Engineer: The target is the bacterial protein MutT.

Target sequence: MADLPKVAVATFIRRDGKILLGKRKGTRGAGKWGVPGGRLEMWEDLTEAATREVKEETGLDVTNLKLVTAAQEMFKNDIDERVHYVTIFFVADLAEGEAEVMEPDSCEEWEWFAWDDMPKPLLACYDDLFKSGFNPFNV

Starting binder sequence: GREEIERLERELREALSNISDVVAREKALIEEAEDPDAAYERFVRAVTAAVRHFQEIERRLLEAREEERRRQQ

Folding the sequences together gives this model.
Amino acid sequence: MADLPKVAVATFIRRDGKILLGKRKGTRGAGKWGVPGGRLEMWEDLTEAATREVKEETGLDVTNLKLVTAAQEMFKNDIDERVHYVTIFFVADLAEGEAEVMEPDSCEEWEWFAWDDMPKPLLACYDDLFKSGFNPFNV
Amino acid sequence: GREEIERLERELREALSNISDVVAREKALIEEAEDPDAAYERFVRAVTAAVRHFQEIERRLLEAREEERRRQQ
Repeated sequence: MADLPKVAVATFIRRDGKILLGKRKGTRGAGKWGVPGGRLEMWEDLTEAATREVKEETGLDVTNLKLVTAAQEMFKNDIDERVHYVTIFFVADLAEGEAEVMEPDSCEEWEWFAWDDMPKPLLACYDDLFKSGFNPFNV
Repeated sequence: GREEIERLERELREALSNISDVVAREKALIEEAEDPDAAYERFVRAVTAAVRHFQEIERRLLEAREEERRRQQ
């Protein structure tokens, strides 16, 4: 009941050899870069959640999402509360459209980066993905 | 060795596919459930277990690749 993991989704949006990353604002992860994503809602399947989060955060419409990897993150937050995320990662290819900052209280900007020239700092869960040898362009 | 790495790579792809299968199966069960909150809890636990299994294979593969790299250095 009270100690269930939180299921989240995240999407590597690919265009012209790059992925879309956003610079975070707020009290958690401020100043760090990550892909669009968020928590799964009740009654929502994972691709619905991923598509919804991309639309809500960037204004982009993505389709044909492919599940490509997964990770867990377990830590204690600022108030000594245990936090457990299980995040399912998707890839989607984008042909057209421009990302917009739709949620300016939580995101500063969206930019495209090559996988071998990623901005720093990234959210901590990406360190584990790099160590695993995962590459969103080799899936 | 190389054979172990190839086996683990196949197992990793299978574990990733299993995450997709677990999600699809458990979502269908939620839709039919008399107690949707309990069914959602089972869904979350099943997905978490599938991801944990996937990550364990990742860990073994990284170890096998590091061992092979040392042997060839």

Analyst: Every structure and binding effect we discuss is computed, not measured.

Engineer: The first candidate pairs Val23Arg with Glu58Arg. The binder's Val23, in helix 1, rests on the target's Leu46, while Glu58, in helix 2, grazes Thr69 and Ser132. Is this variant predicted to hold on more tightly?

Analyst: Seemingly yes, and it becomes the working design. Arg23 lies against the target's Leu40 and Leu46 and hydrogen-bonds to the backbone of Met42 and Glu44. Arg58 hydrogen-bonds to Thr69 and the Ala70 backbone and touches Ser132. Arginine's reach and hydrogen-bond donors may help, but this pair cannot tell us which mutation matters.

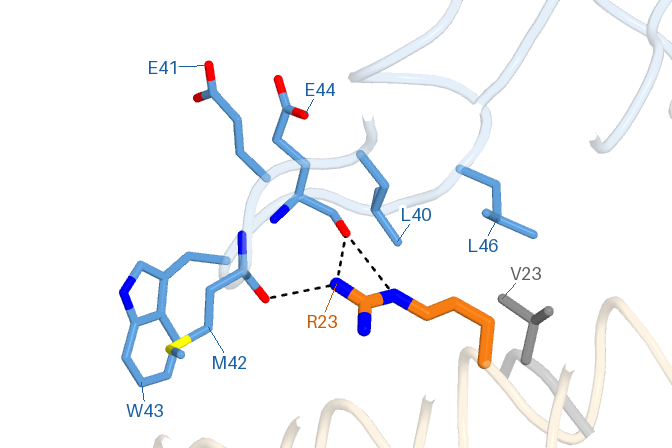
Val23Arg is shown near the target's Leu40, Met42, Glu44 and Leu46, with the old side chain gray, the new one orange and target residues blue. Only one of the repeated predictions is pictured each time, with dashes for its possible hydrogen bonds; the text goes by what most predictions agree on, which may be fewer bonds.

Engineer: Phe54Asp replaces a helix 2 ring that sits on the target's Thr69 and Ala70. A colleague expects poorer binding than the working design's. Do the predictions agree?

Analyst: They do. Asp54 hardly reaches either residue. A short, charged side chain probably cannot cover this stretch of strand as the ring does.

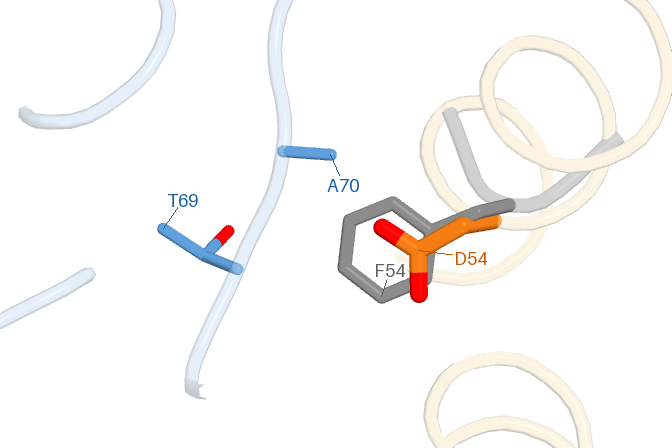
Phe54Asp is shown with the target's Thr69 and Ala70.

Engineer: Gln55Val changes the neighboring binder residue, which hydrogen-bonds to the target's Gln72. True or false: the variant is predicted to bind less tightly.

Analyst: True. Val55 touches the target's Ala71, but its side chain cannot hydrogen-bond. Arg23 also loses its bonds to the target backbone, so the cost may extend beyond the missing link to Gln72.

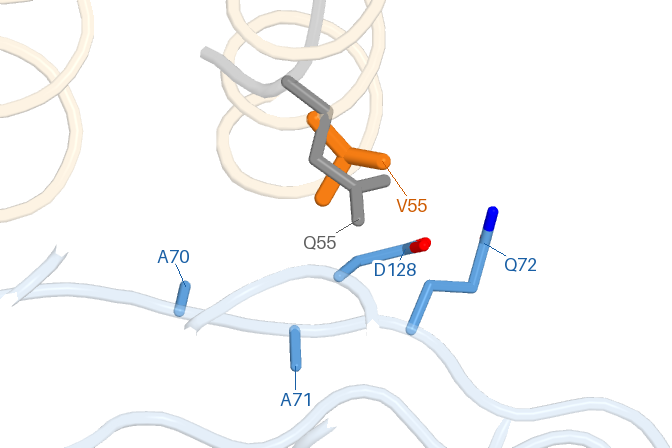
Gln55Val is shown with the target's Ala70, Ala71, Gln72 and Asp128.

Engineer: Phe43, in helix 2, leans on the target's Leu40. If the binder carried Phe43Trp, would predicted binding get stronger?

Analyst: No, it would weaken instead. Trp43 still meets Leu40 but gains no new partner, while the binder's Arg23 trades its backbone bonds for a salt bridge with the target's Asp45. The wider ring may nudge the binder out of its fit.

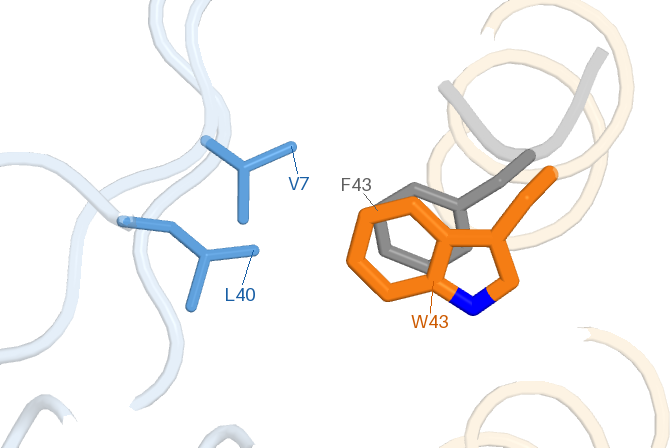
Phe43Trp is shown with the target's Val7 and Leu40.

Engineer: Lys27, in helix 1, lies along the target's Glu44 and Asp45, forming a salt bridge with the latter. Does Lys27Ser reduce predicted affinity?

Analyst: Yes, affinity seems to decrease. Ser27 makes no lasting contact with this acidic loop, and the binder's Glu31 leaves the target's Trp43. Arg23 now pairs with Asp45, however, so the missing lysine bridge may not be the explanation.

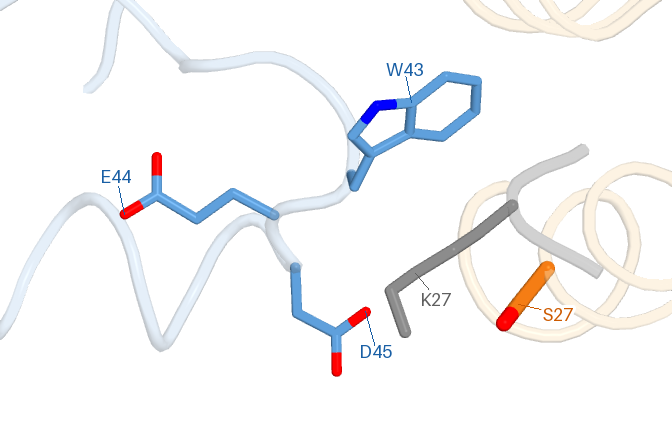
Lys27Ser is shown with the target's Trp43, Glu44 and Asp45.

Engineer: Tyr40Ser and Leu62Ile come together in helix 2. The binder's Tyr40 touches the target's Met42, and Leu62 touches Ser132. Is binding lost in the prediction?

Analyst: Yes, it declines. Both new residues keep those partners, though serine offers methionine much less surface than an aromatic ring. That could be the cost, but isoleucine's different shape may also contribute.

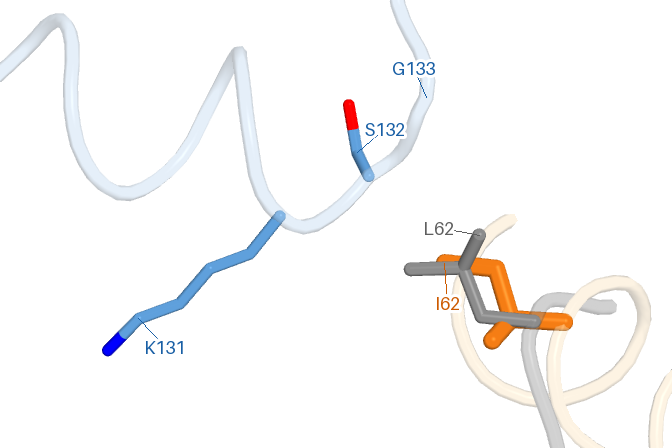
Leu62Ile is shown with the target's Lys131, Ser132 and Gly133.

Engineer: Arg58Phe replaces the arginine that bonds to the target's Thr69 and Ala70 backbone and touches Ser132. Does the modelled variant hold on more tightly?

Analyst: Seemingly not; its grip loosens sharply. Phe58 keeps the Ser132 contact but has no side-chain donors for the strand. With the other contacts unchanged, this suggests that arginine's hydrogen bonding matters a great deal here.

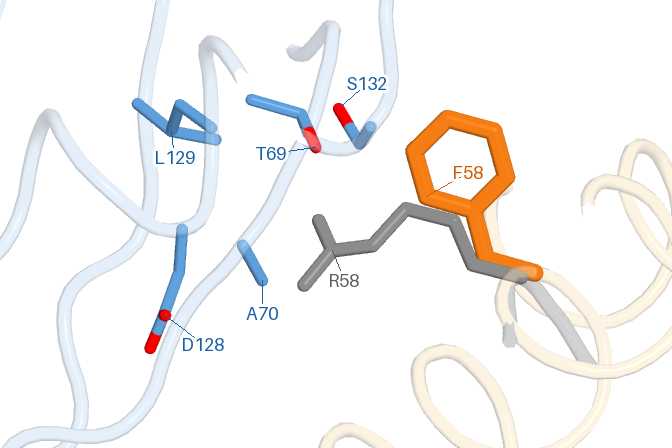
Arg58Phe is shown with the target's Thr69, Ala70, Asp128, Leu129 and Ser132.

Engineer: Arg23Tyr changes the arginine that lies on the target's Leu40 and Leu46 and bonds to the Met42 and Glu44 backbone. My colleague expects poorer binding. What is your view?

Analyst: Predicted binding is far poorer. Tyr23 touches the target's Asp45 and Leu46 and bonds to the backbone of Glu44 and Leu46, so the contacts alone don't explain the drop. Perhaps a rigid, bulky ring fits badly against this loop.

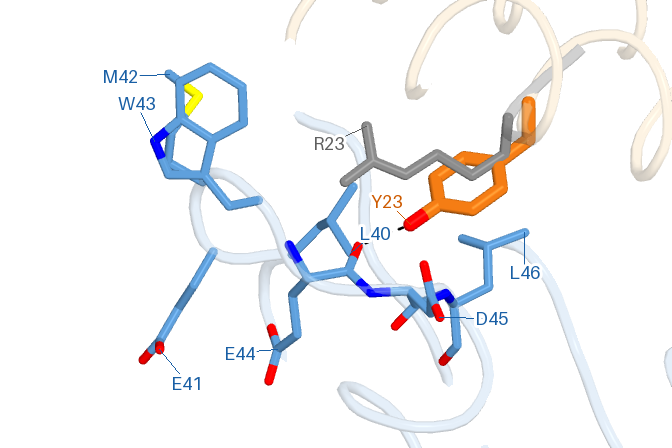
Arg23Tyr is shown with the target's stretch from Leu40 to Leu46.

Engineer: Now take Tyr40His with Leu62Phe, where the old residues touch the target's Met42 and Ser132, respectively. True or false: predicted binding is less tight than the working design's.

Analyst: True. His40 stays on Met42, and Phe62 spreads over the target's Lys131, Ser132 and Gly133. The smaller, more polar histidine may cover methionine less well, although neither mutation is isolated.

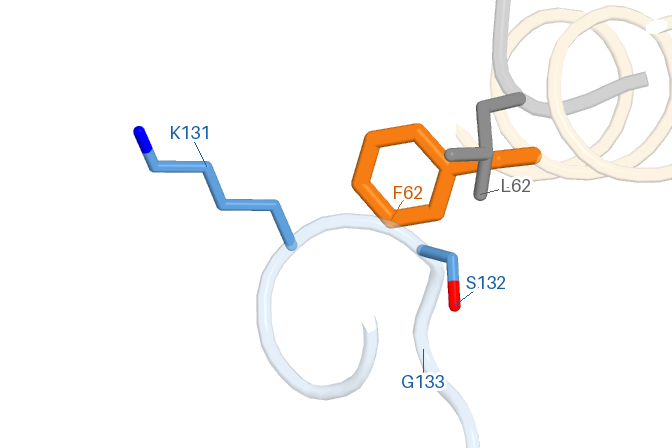
Leu62Phe is shown with the target's Lys131, Ser132 and Gly133.

Engineer: If the binder carried Lys27Asp, reversing the charge that rests by the target's Glu44 and pairs with Asp45, would predicted binding get stronger?

Analyst: No, it would stay about the same, so we keep the working design. Asp27 has no stable target contact, and the binder's Ile19 picks up the target's Leu67. The salt bridge looks dispensable, and the contacts don't clearly explain why aspartate fares better than serine.

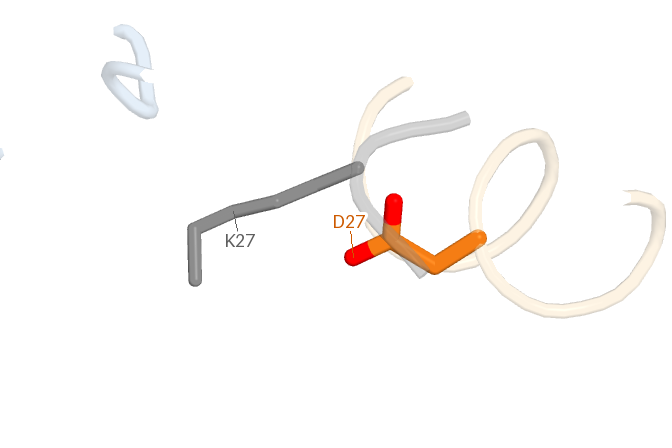
Lys27Asp is shown with the old binder laid onto the new pose and no target residue close enough to draw.

Engineer: Arg23Glu comes with Leu62Phe. The binder's Arg23 meets the target's Leu40, Leu46 and loop backbone, while Leu62 meets Ser132. Does the pair reduce predicted affinity?

Analyst: No, affinity seems steady, and neither mutation is kept. Glu23 touches the target's Leu46 and bonds to its backbone, despite sitting near the like-charged Asp45. Phe62 only brushes Lys131. Arginine therefore seems unnecessary at 23, though the mutations could be offsetting each other.

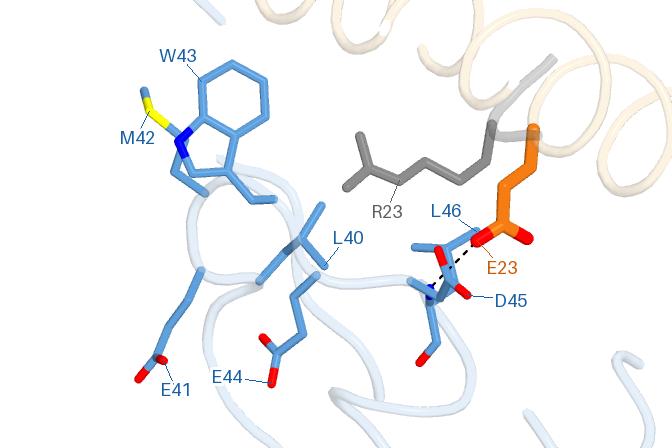
Arg23Glu is shown with the target's stretch from Leu40 to Leu46, including Asp45.

Engineer: Consider Lys27Ile with Val51Asp. The binder's Lys27 meets the target's Glu44 and Asp45, and Val51, in helix 2, nestles against Ala70 and Val86. Is binding lost in the prediction?

Analyst: Yes, it declines steeply, and no reliable bound arrangement emerges, so the new contacts are unknown. Burying aspartate's charge against nonpolar strand residues is a plausible cause, but Lys27Ile may share the blame.

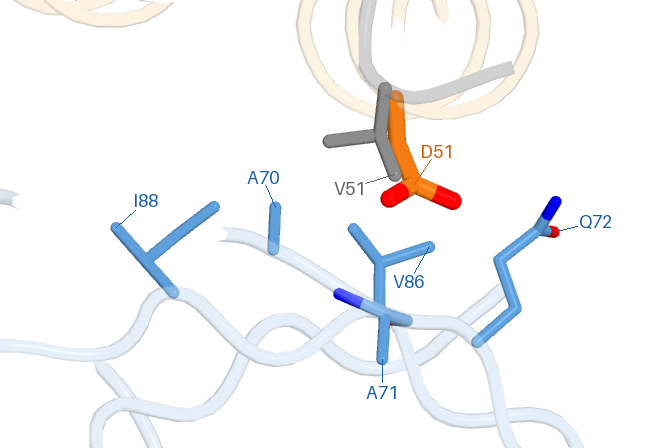
Val51Asp is shown with the variant laid onto the earlier design's pose, near the target's Ala70, Ala71, Gln72, Val86 and Ile88.

Engineer: Arg23Ala leaves just a methyl group where arginine touches the target's Leu40 and Leu46 and bonds to the Met42 and Glu44 backbone. Is this variant predicted to hold on more tightly?

Analyst: Seemingly yes, and it becomes the working design, with Arg58 retained. Ala23 touches only Leu46, and the binder's Lys27 loses its salt bridge to Asp45. The contacts don't account for the gain. Alanine favors helices and may fit here without having to immobilize a long, flexible side chain.

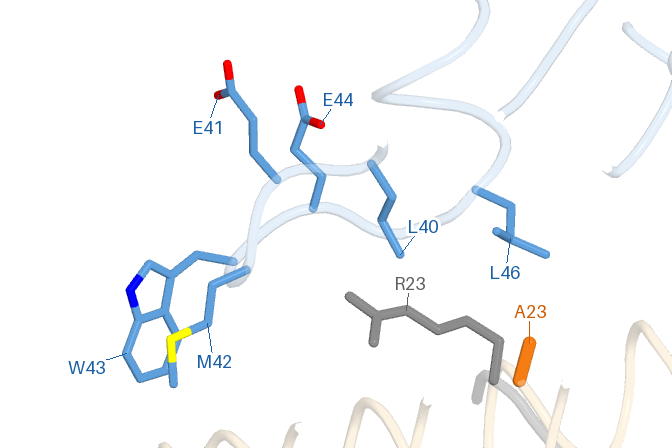
Arg23Ala is shown near the target's Leu40, Met42, Glu44 and Leu46.

Engineer: Phe43Arg puts a charge where the binder's ring meets the target's Leu40. Is my colleague right to expect poorer binding than the new working design's?

Analyst: No, predicted binding is comparable, and Phe43 stays. Arg43 bonds to the backbone of the target's Met42 and Glu44, as Arg23 did earlier, and Lys27 regains its salt bridge. These polar contacts may make up for the lost packing on Leu40.

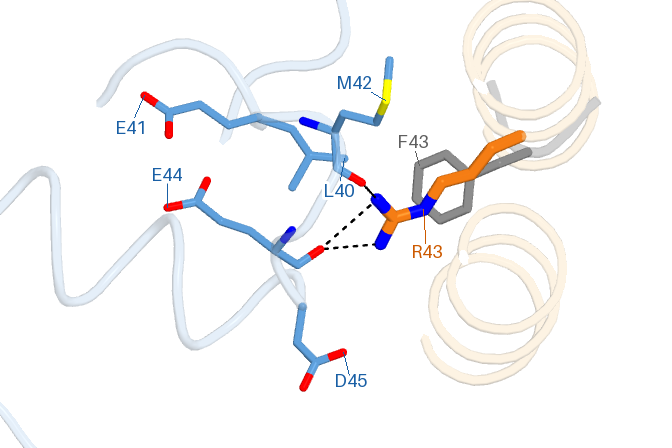
Phe43Arg is shown with the target's Leu40, Glu41, Met42, Glu44 and Asp45.

Engineer: Leu16Phe comes with Gln55Glu. Leu16, in helix 1, covers the target's Leu67, Val68 and Thr69, and Gln55 bonds to Gln72. True or false: the variant is predicted to bind less tightly.

Analyst: True, by a wide margin. Phe16 ends up on the target's Pro5, His84, Tyr85 and Val86, and Glu55 on Leu40. Such different partners imply that the whole binder has moved. Either the extra bulk or the new charge could disfavor the original fit.

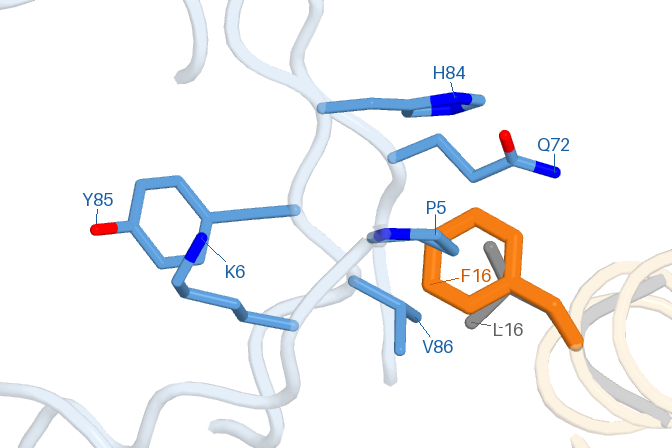
Leu16Phe is shown with the old binder laid onto the new pose, near the target's Pro5, Gln72, His84, Tyr85 and Val86.

Engineer: The binder's Ala23 touches the target's Leu46, and Lys27 now rests on Trp43 and Glu44. With Ala23Lys and Lys27Glu together, would predicted binding get stronger?

Analyst: No, it would weaken greatly. Lys23 lies against Asp45 and Leu46 without forming a salt bridge, and Glu27 only skims Glu44 and Asp45. Glutamate may reach far enough to feel repulsion that the shorter aspartate escapes, and giving up alanine may also hurt, but we cannot separate the two.

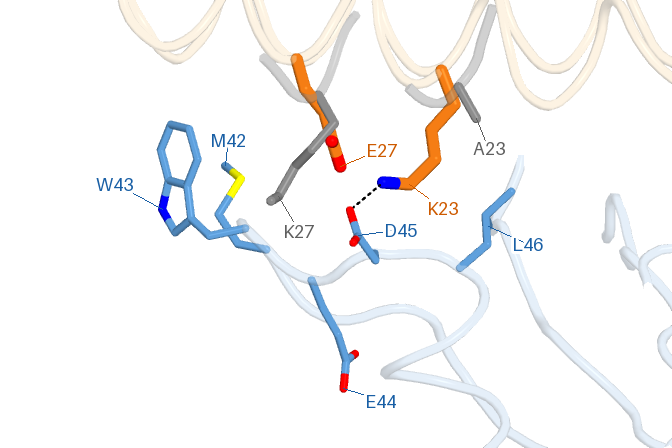
Ala23Lys and Lys27Glu are shown with the target's stretch from Met42 to Leu46.

Engineer: Which design comes out best overall?

Analyst: The one carrying Val23Ala and Glu58Arg relative to the start. It is predicted to bind far better than the starting binder, with a confidently modelled interface.

Final binder sequence: GREEIERLERELREALSNISDVAAREKALIEEAEDPDAAYERFVRAVTAAVRHFQEIRRRLLEAREEERRRQQ

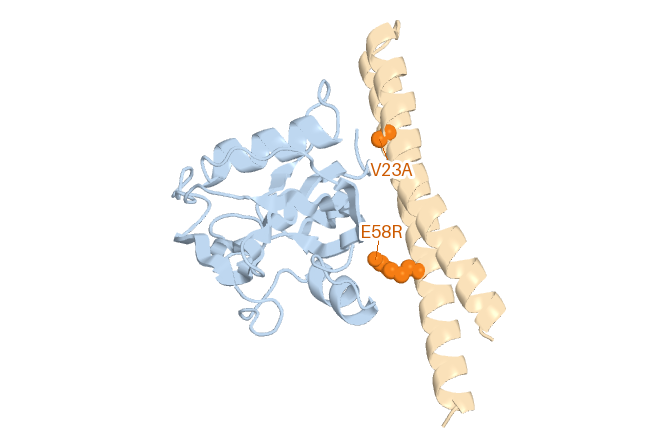
The final complex is shown with the target pale blue, the binder pale orange and the side chains that differ from the start as orange spheres.

Engineer: What does this target want from a binder?

Analyst: The predictions favor nonpolar cover for its strands, with polar partners alongside. The binder's Leu16, Val51 and Phe54 cover the target's Leu67 to Ala70 and Val86, while Val44 sits on Leu4, Pro5 and Val7. Arg58's hydrogen bonding to Thr69 has the clearest support, and Gln55 suits Gln72 better than valine does.

By the target's loop, the predictions favor a small alanine at binder position 23, against Leu46, and either phenylalanine or arginine at 43. Tyr40 on Met42 is worth keeping, though it changes only in pairs. Lys27 can stay, but its salt bridge seems optional.

They disfavor tyrosine at 23, serine at 27, tryptophan at 43, aspartate at 54 and phenylalanine at 58. A charge at 51 and extra bulk at 16 also look risky, on the weaker evidence of paired mutations.